User: The target is a bacterial GCN5-related N-acetyltransferase: MSITWTETLDNIDWEGLSHLYVVAPLGYKSADLLQRAFSNSYAHCFAWADGRVIGVGRVIGDGCDVAYLGDVAVHPDFQGQGLGKQIVQKLIDRSQGHRKILLYANPGKEAFYERFGFRRMKTAMAIFENEQWAAENGIVE

The starting design is a 68-residue minibinder: MIKLLEKTEVERGKVKYYLYRYMEKGKEKYLFVIVDNGELKAPFLLNKREYEKLKKAVKDGKFEYLPQ

In silico complex, binder last:
């Protein structure tokens, strides 16, 4: 099974991408939300197998100062093959030219990102629409 | 004929998550449903591996849903 990679939004099945985030599992994002979010992203990458997207991530950024990496997901049938690392590396490469590259990691994933040179940030602040979920999952205090 | 084998129901605020494992025509099938404030958002047919990972994430409260 070969993996191919694309970086454009051409031929993206947004319902299929929503399904990918659900089964990864990461969370629910509607096809409409994903299309708008990705259309407003600085960069994105997609891993393909069997004509379907099975890995994904995106960069929000201004092209010169601040980039934020997120929404990284790999389909369960393709996990454990290093695709997550490849996605993150591709997103970092696409973020070159920014002075800051930021993310927040789910609890327990900090060491994964440290391998790429990320350091824990002491003064990050966030407002979450679902603040209860964020607190329950250890994302905020 | 459809025979329910397992049902998992999780409620978080106005959002309800349902996971079903069932038998249909001799095959096990798996379904995930989100209901937000009474509105059906997404029925998802799953394979077995997707079902087991999703069920754990939902039960552990690690599945992110932002109400619309």
């Amino acid at each position: 099974m070969s993996i191919t990679w694309t970086e454009t939004l051409d031929n993206i099945d947004w319902e299929g991408l929503s399904h990918l985030y659900v089964v990864a599992p990461l969370g629910y994002k509607s096809a409409d939300l994903l299309q708008r979010a990705f259309s407003n992203s600085y960069a994105h990458c997609f891993a393909w197998a069997d004509g379907r997207v099975i890995g994904v991530g995106r960069v929000i950024g201004d092209g010169c100062d601040v980039a934020y990496l997120g929404d990284v997901a790999v389909h369960p049938d393709f996990q454990g093959q290093g695709l997550g690392k490849q996605i993150v590396q591709k997103l970092i490469d696409r973020s070159q030219g920014h002075r800051k590259i930021l993310l927040y990691a789910n609890p327990g994933k900090e060491a994964f990102y440290e391998r790429f040179g990320f350091r824990r940030m002491k003064t990050a602040m966030a407002i979450f629409e679902n603040e209860q979920w964020a607190a329950e999952n250890g994302i905020v205090e | 004929m459809i025979k329910l084998l397992e049902k998992t129901e999780v409620e978080r605020g106005k959002v309800k998550y349902y996971l079903y494992r069932y038998m249909e025509k001799g095959k096990e099938k798996y379904l995930f449903v989100i209901v937000d404030n009474g509105e059906l958002k997404a029925p998802f047919l799953l394979n077995k591996r997707e079902y087991e990972k999703l069920k754990k994430a939902v039960k552990d409260g690690k599945f992110e849903y932002l109400p619309q």

How does it sit?

Model: The structures are modelled, so every binding effect here is a prediction, not a measurement. The binder's strand residues Phe32, Ile34 and Phe44 cover target Val22 and Tyr28. Its helix lies against target Val23, Pro25, His75 and Pro76, and its tail runs along target Leu26 to Tyr28, reaching Asn130, Trp133 and Asn137.

User: What does the substitution K62S do?

Model: Binder Lys62 only grazes target Leu26, Trp133 and Asn137. Predicted affinity is about the same, so the baseline, the best design so far, stays. Serine makes a backbone hydrogen bond to target Asn137, and the long lysine seems dispensable.

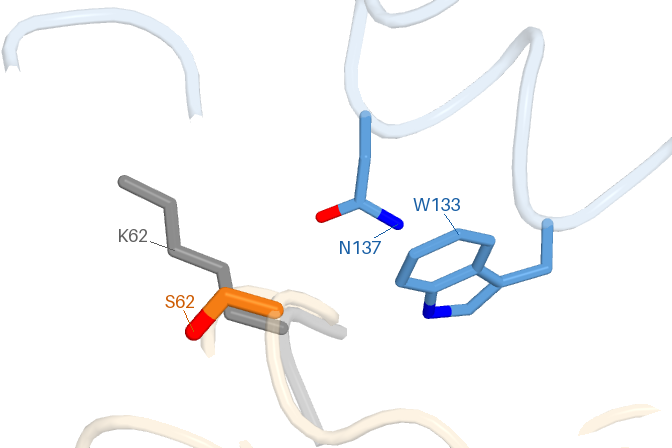
K62S near target Trp133 and Asn137, with the old side chain gray, the new one orange and target residues blue. Throughout, dashed lines are the polar contacts of just the one model drawn; only those that persist from model to model count as bonds in the text.

User: And E50M?

Model: Binder Glu50 packs against target Val23 and His75, hydrogen bonding to the histidine. Predicted binding is essentially unchanged, and the baseline stands. Methionine loses that bond but adds target Pro76 to its packing, which may compensate.

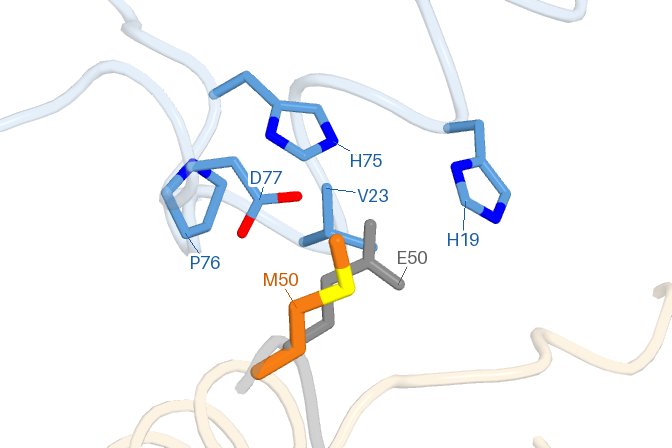
E50M among target Val23, His75 and Pro76.

User: What about L46A/K53F/F63M/E64Q?

Model: Binder Leu46 brushes target Val23, while Lys53 lies on target Pro25 and Pro76 and hydrogen bonds to Gln79. Binder Phe63 covers target Val22, Gly27 and Tyr28, and Glu64 pairs its backbone with target Leu26 and Tyr28 while touching Trp133. The variant is far less likely to bind, by the model. It has no reliable placement, and no single substitution can be blamed.

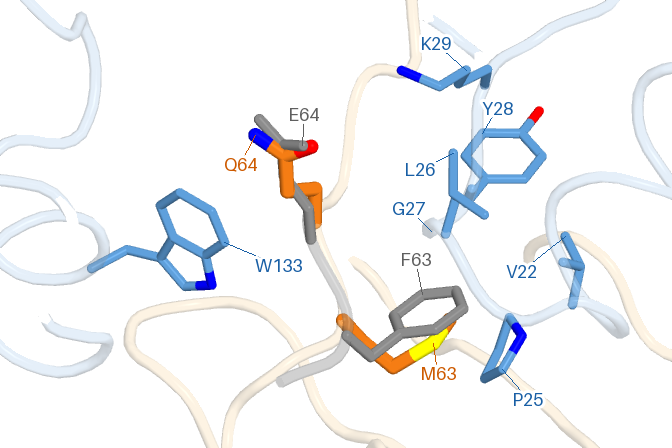
F63M/E64Q near target Val22, Leu26, Tyr28 and Trp133.

User: How does E50L fare?

Model: It again replaces the glutamate on target Val23 and His75. Predicted affinity is lower. Leucine packs where methionine did, but binder Asn47 loses its hydrogen bond to target Asp77. A branched side chain may fit less easily than a flexible one.

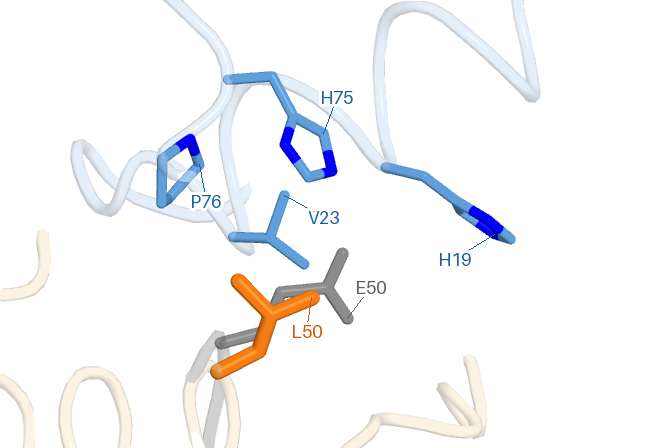
E50L beside target Val23, His75 and Pro76.

User: Next is L45M/R49M/E50Y/K53N.

Model: Besides binder Glu50 and Lys53, this changes Leu45, whose backbone bonds to target His19, and Arg49, which packs against target Pro76 and bonds to its backbone. The result is a predicted loss. Tyr50 gains a hydrogen bond to target Asp77, but the bonds from all four old residues and binder Asn47 disappear, probably outweighing it.

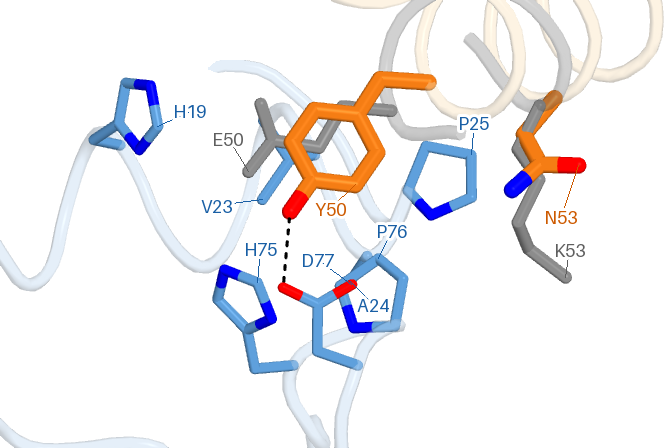
E50Y/K53N near target Pro25, His75, Pro76 and Asp77.

User: And E50D/Y65W?

Model: Binder Glu50 contacts target Val23 and His75, while Tyr65 rests on target Tyr28 and makes a backbone bond to Asn130. Predicted binding is much weaker, with no dependable pose. Aspartate may be too short, or tryptophan too bulky.

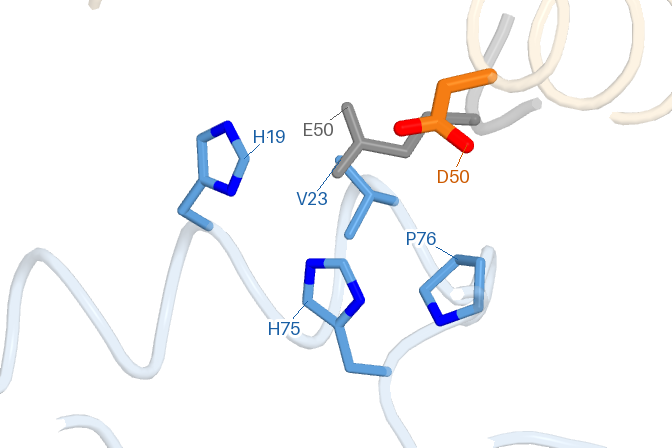
E50D near target Val23 and His75.

User: What does K53E do?

Model: Binder Lys53 spans target Pro25, Pro76 and Gln79. The variant is predicted to bind worse. Glutamate keeps only the Pro25 contact, suggesting that lysine's reach and hydrogen-bonding tip matter.

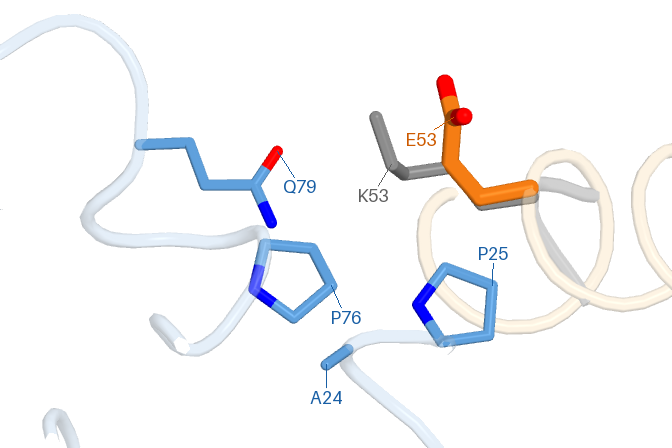
K53E with target Pro25, Pro76 and Gln79.

User: And L54Y?

Model: Binder Leu54 lightly touches target Val22 and Pro25. This is a large predicted loss, and the model finds no convincing pose. The ring may crowd the interface or disturb the binder's own packing.

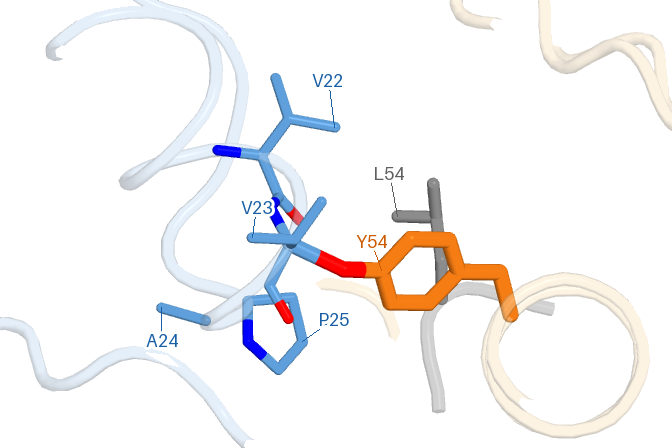
L54Y beside target Val22 and Pro25.

User: How about F32K/L45K/L54R/E64R?

Model: Binder Phe32 and Leu54 sit by target Val22, Leu45 bonds to target His19, and Glu64 pairs with the target's Leu26 and Tyr28. Predicted affinity is far lower, and placement is uncertain. Three hydrophobic residues become charged, which plausibly harms both fold and interface.

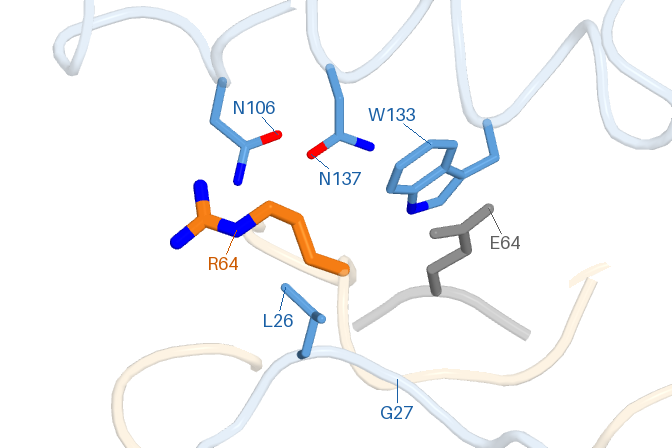
E64R, laid onto the earlier design's pose, near target Leu26, Gly27 and Trp133.

User: What happens with P43A/L66N?

Model: Binder Pro43 has no steady target contact, and Leu66 packs against target Asn130. This is a predicted gain and becomes the baseline. Asn66 pairs backbones with target Tyr28, and binder Lys41 now packs there too. Ala43 stays out of contact but might make its strand more regular, so either substitution could be responsible.

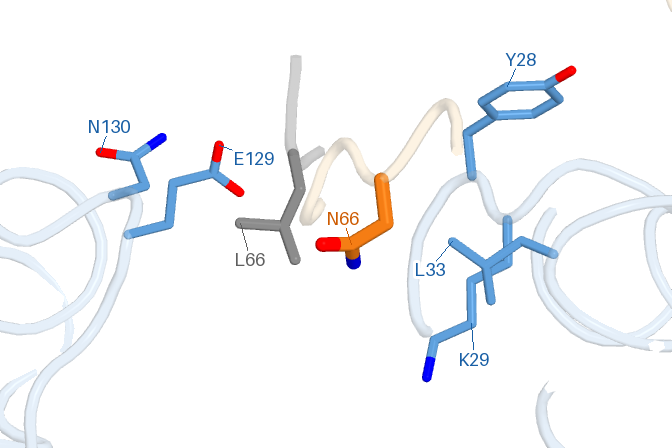
L66N near target Tyr28 and Asn130.

User: Next, I34V/E50L/E64Y/Q68F?

Model: Binder Ile34 packs on target Tyr28, Glu50 and Glu64 hold their earlier contacts, and Gln68 skims target Ser30, Leu33 and Arg36. Predicted binding is weaker. The pose shifts, Tyr64 has no steady contact, and binder Phe44 and Tyr65 leave target Tyr28. Those losses may explain it, though E50L is also unfavorable alone.

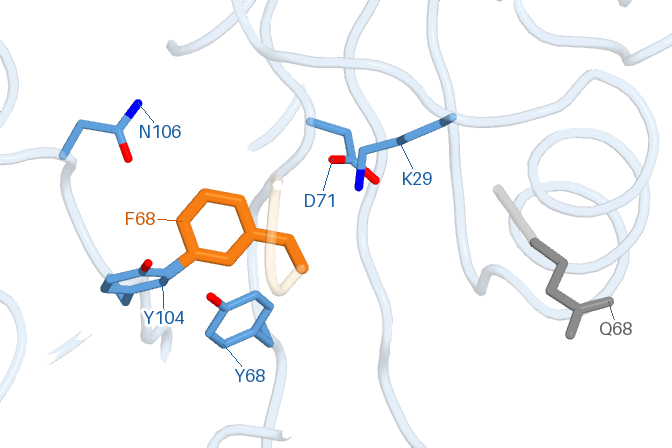
Q68F near target Lys29, Tyr68 and Tyr104, with the old binder laid onto the new pose.

User: And L46A/E64D?

Model: Binder Leu46 brushes target Val23, and Glu64 pairs with target Leu26 and Tyr28. The design is predicted to bind far worse. Ala46 loses contact, Asp64 drops the Leu26 bond, and binder Asn66 and Pro67 lose backbone bonds to target Tyr28 and Ser30. Shortening these side chains may loosen the tail.

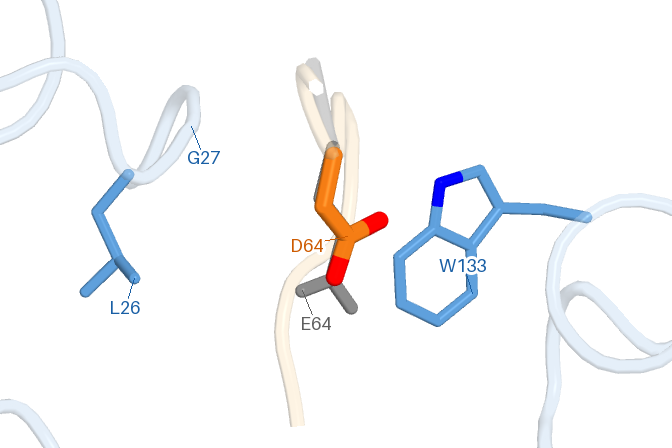
E64D near target Leu26, Gly27 and Trp133.

User: What about L54N/Y65S?

Model: In this baseline, binder Leu54 packs on target Val22, and Tyr65 on target Tyr28. Predicted affinity is much lower. Asn54 adds a hydrogen bond to Val22's backbone, but Ser65 hardly reaches Tyr28 and three backbone bonds from the tail vanish. Small polar residues probably replace the hydrophobic packing poorly.

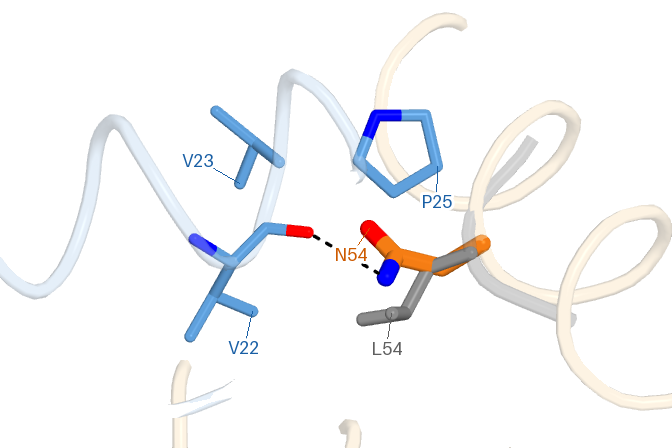
L54N beside target Val22, Val23 and Pro25.

User: And R49N/L54W?

Model: Binder Arg49 now packs on target Pro76 and forms a salt bridge with Asp77, while Leu54 meets target Val22. It is a large predicted loss. Asn49 keeps only a hydrogen bond to Asp77, and Trp54 spreads over target Val22, Pro25 and Gly27. The lost charge pair or the added bulk could be the cause.

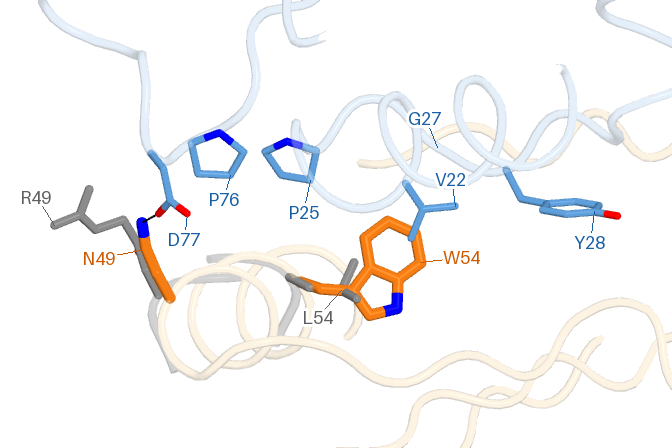
R49N/L54W with target Val22, Pro25, Gly27, Pro76 and Asp77.

User: What does L46M do?

Model: Binder Leu46 makes only glancing contact with target Val23. Predicted binding is stronger, and this becomes the baseline. Methionine packs against Val23, probably because its flexible chain reaches farther, although binder Arg49 leaves target Pro76.

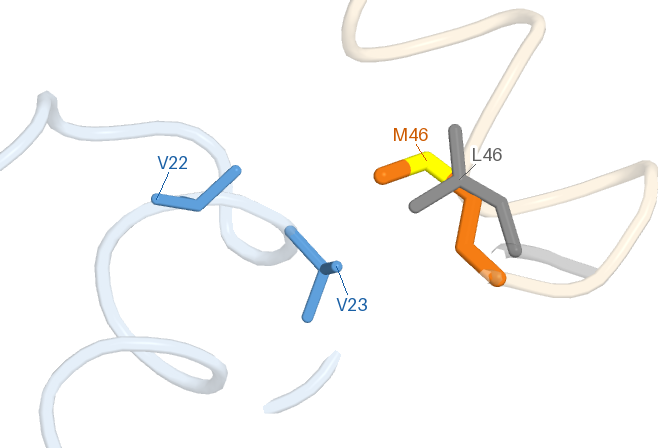
L46M beside target Val22 and Val23.

User: How does A57R/K62D fare?

Model: Binder Ala57 sits on target Pro25, and Lys62 grazes target Leu26, Trp133 and Asn137. By the model, the variant is much less likely to bind. Arg57 still touches Pro25, but Asp62 has no steady contact, and backbone bonds to target Leu26, Ser30 and Asn137 disappear. Bulk at 57 or negative charge at 62 may displace the tail.

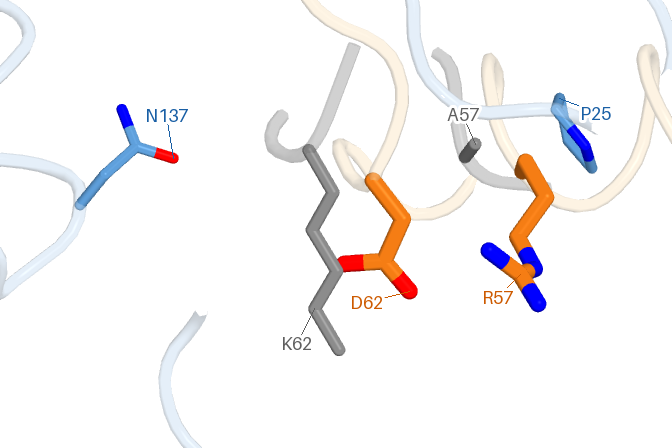
A57R/K62D near target Pro25 and Asn137.

User: And R49K?

Model: Binder Arg49 forms the salt bridge with target Asp77. Predicted affinity holds about level, so the baseline stays. Lysine keeps the bridge and adds packing and a hydrogen bond at target Pro76, suggesting that either positive residue serves.

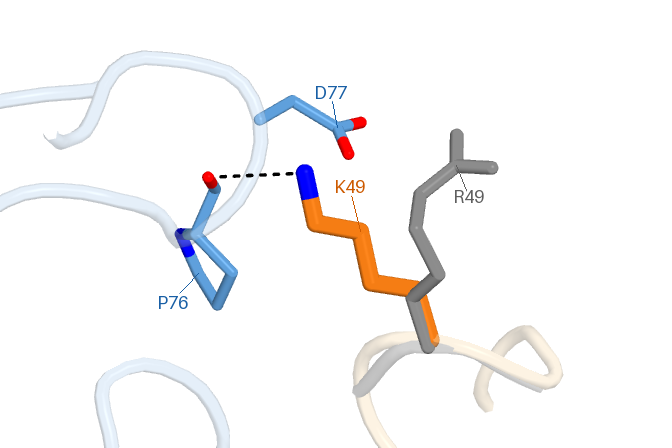
R49K beside target Pro76 and Asp77.

User: What about R49K/Y51F/K62S/P67S?

Model: Binder Arg49 pairs with target Asp77, Tyr51 has no steady contact, Lys62 skims target Trp133 and its neighbors, and Pro67 makes a backbone bond to target Ser30. Predicted affinity is higher, giving a new baseline. Lys49 keeps the bridge, Phe51 stays out of contact, Ser62 makes a backbone bond to target Trp133, and Ser67 bonds twice to target Glu129. Binder Tyr65 regains its bond to target Asn130, while Asn66 loses its pairing with target Tyr28. R49K and K62S are each about neutral alone in earlier steps, so the gain may come from P67S, Y51F or the combination.

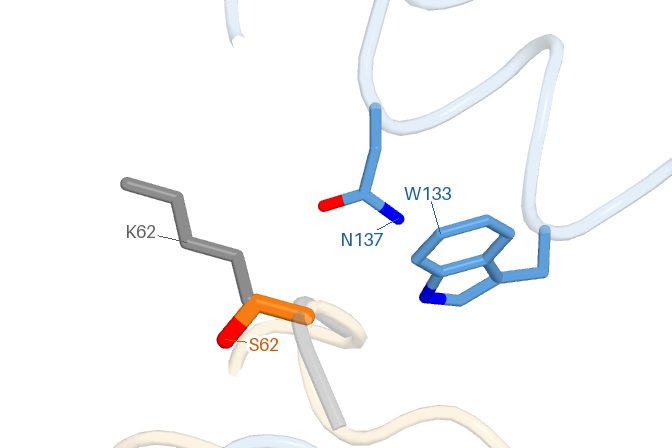
K62S near target Trp133 and Asn137.

User: Which design is best overall?

Model: That one, carrying P43A/L46M/R49K/Y51F/K62S/L66N/P67S. It is predicted to bind far better than the start, with a confidently modelled interface: MIKLLEKTEVERGKVKYYLYRYMEKGKEKYLFVIVDNGELKAAFLMNKKEFEKLKKAVKDGSFEYNSQ

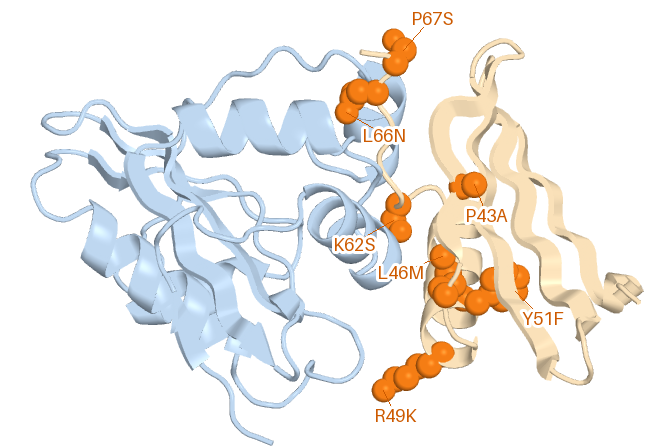
The final complex, with the target pale blue, the binder pale orange and side chains that differ from the start as orange spheres.

User: What does this target want from a binder?

Model: The predictions favor hydrophobic cover for target Val22 and Tyr28, supplied by binder Phe32, Ile34, Phe44, Leu54, Phe63 and Tyr65, with methionine at 46 against target Val23. Along the binder's helix, they favor a positive residue at 49 for target Asp77, glutamate or methionine at 50 by target His75, and lysine at 53 reaching target Gln79. In the tail, the best design keeps Glu64's backbone paired with target Leu26 and Tyr28, and uses serines at 62 and 67 to engage target Trp133 and Glu129.

They disfavor leucine at binder position 50, glutamate at 53 and tyrosine at 54. Every variant replacing Leu54, Glu64 or Tyr65, or putting alanine at 46 or arginine at 57, is also predicted to bind worse, though most of that evidence comes from combined substitutions.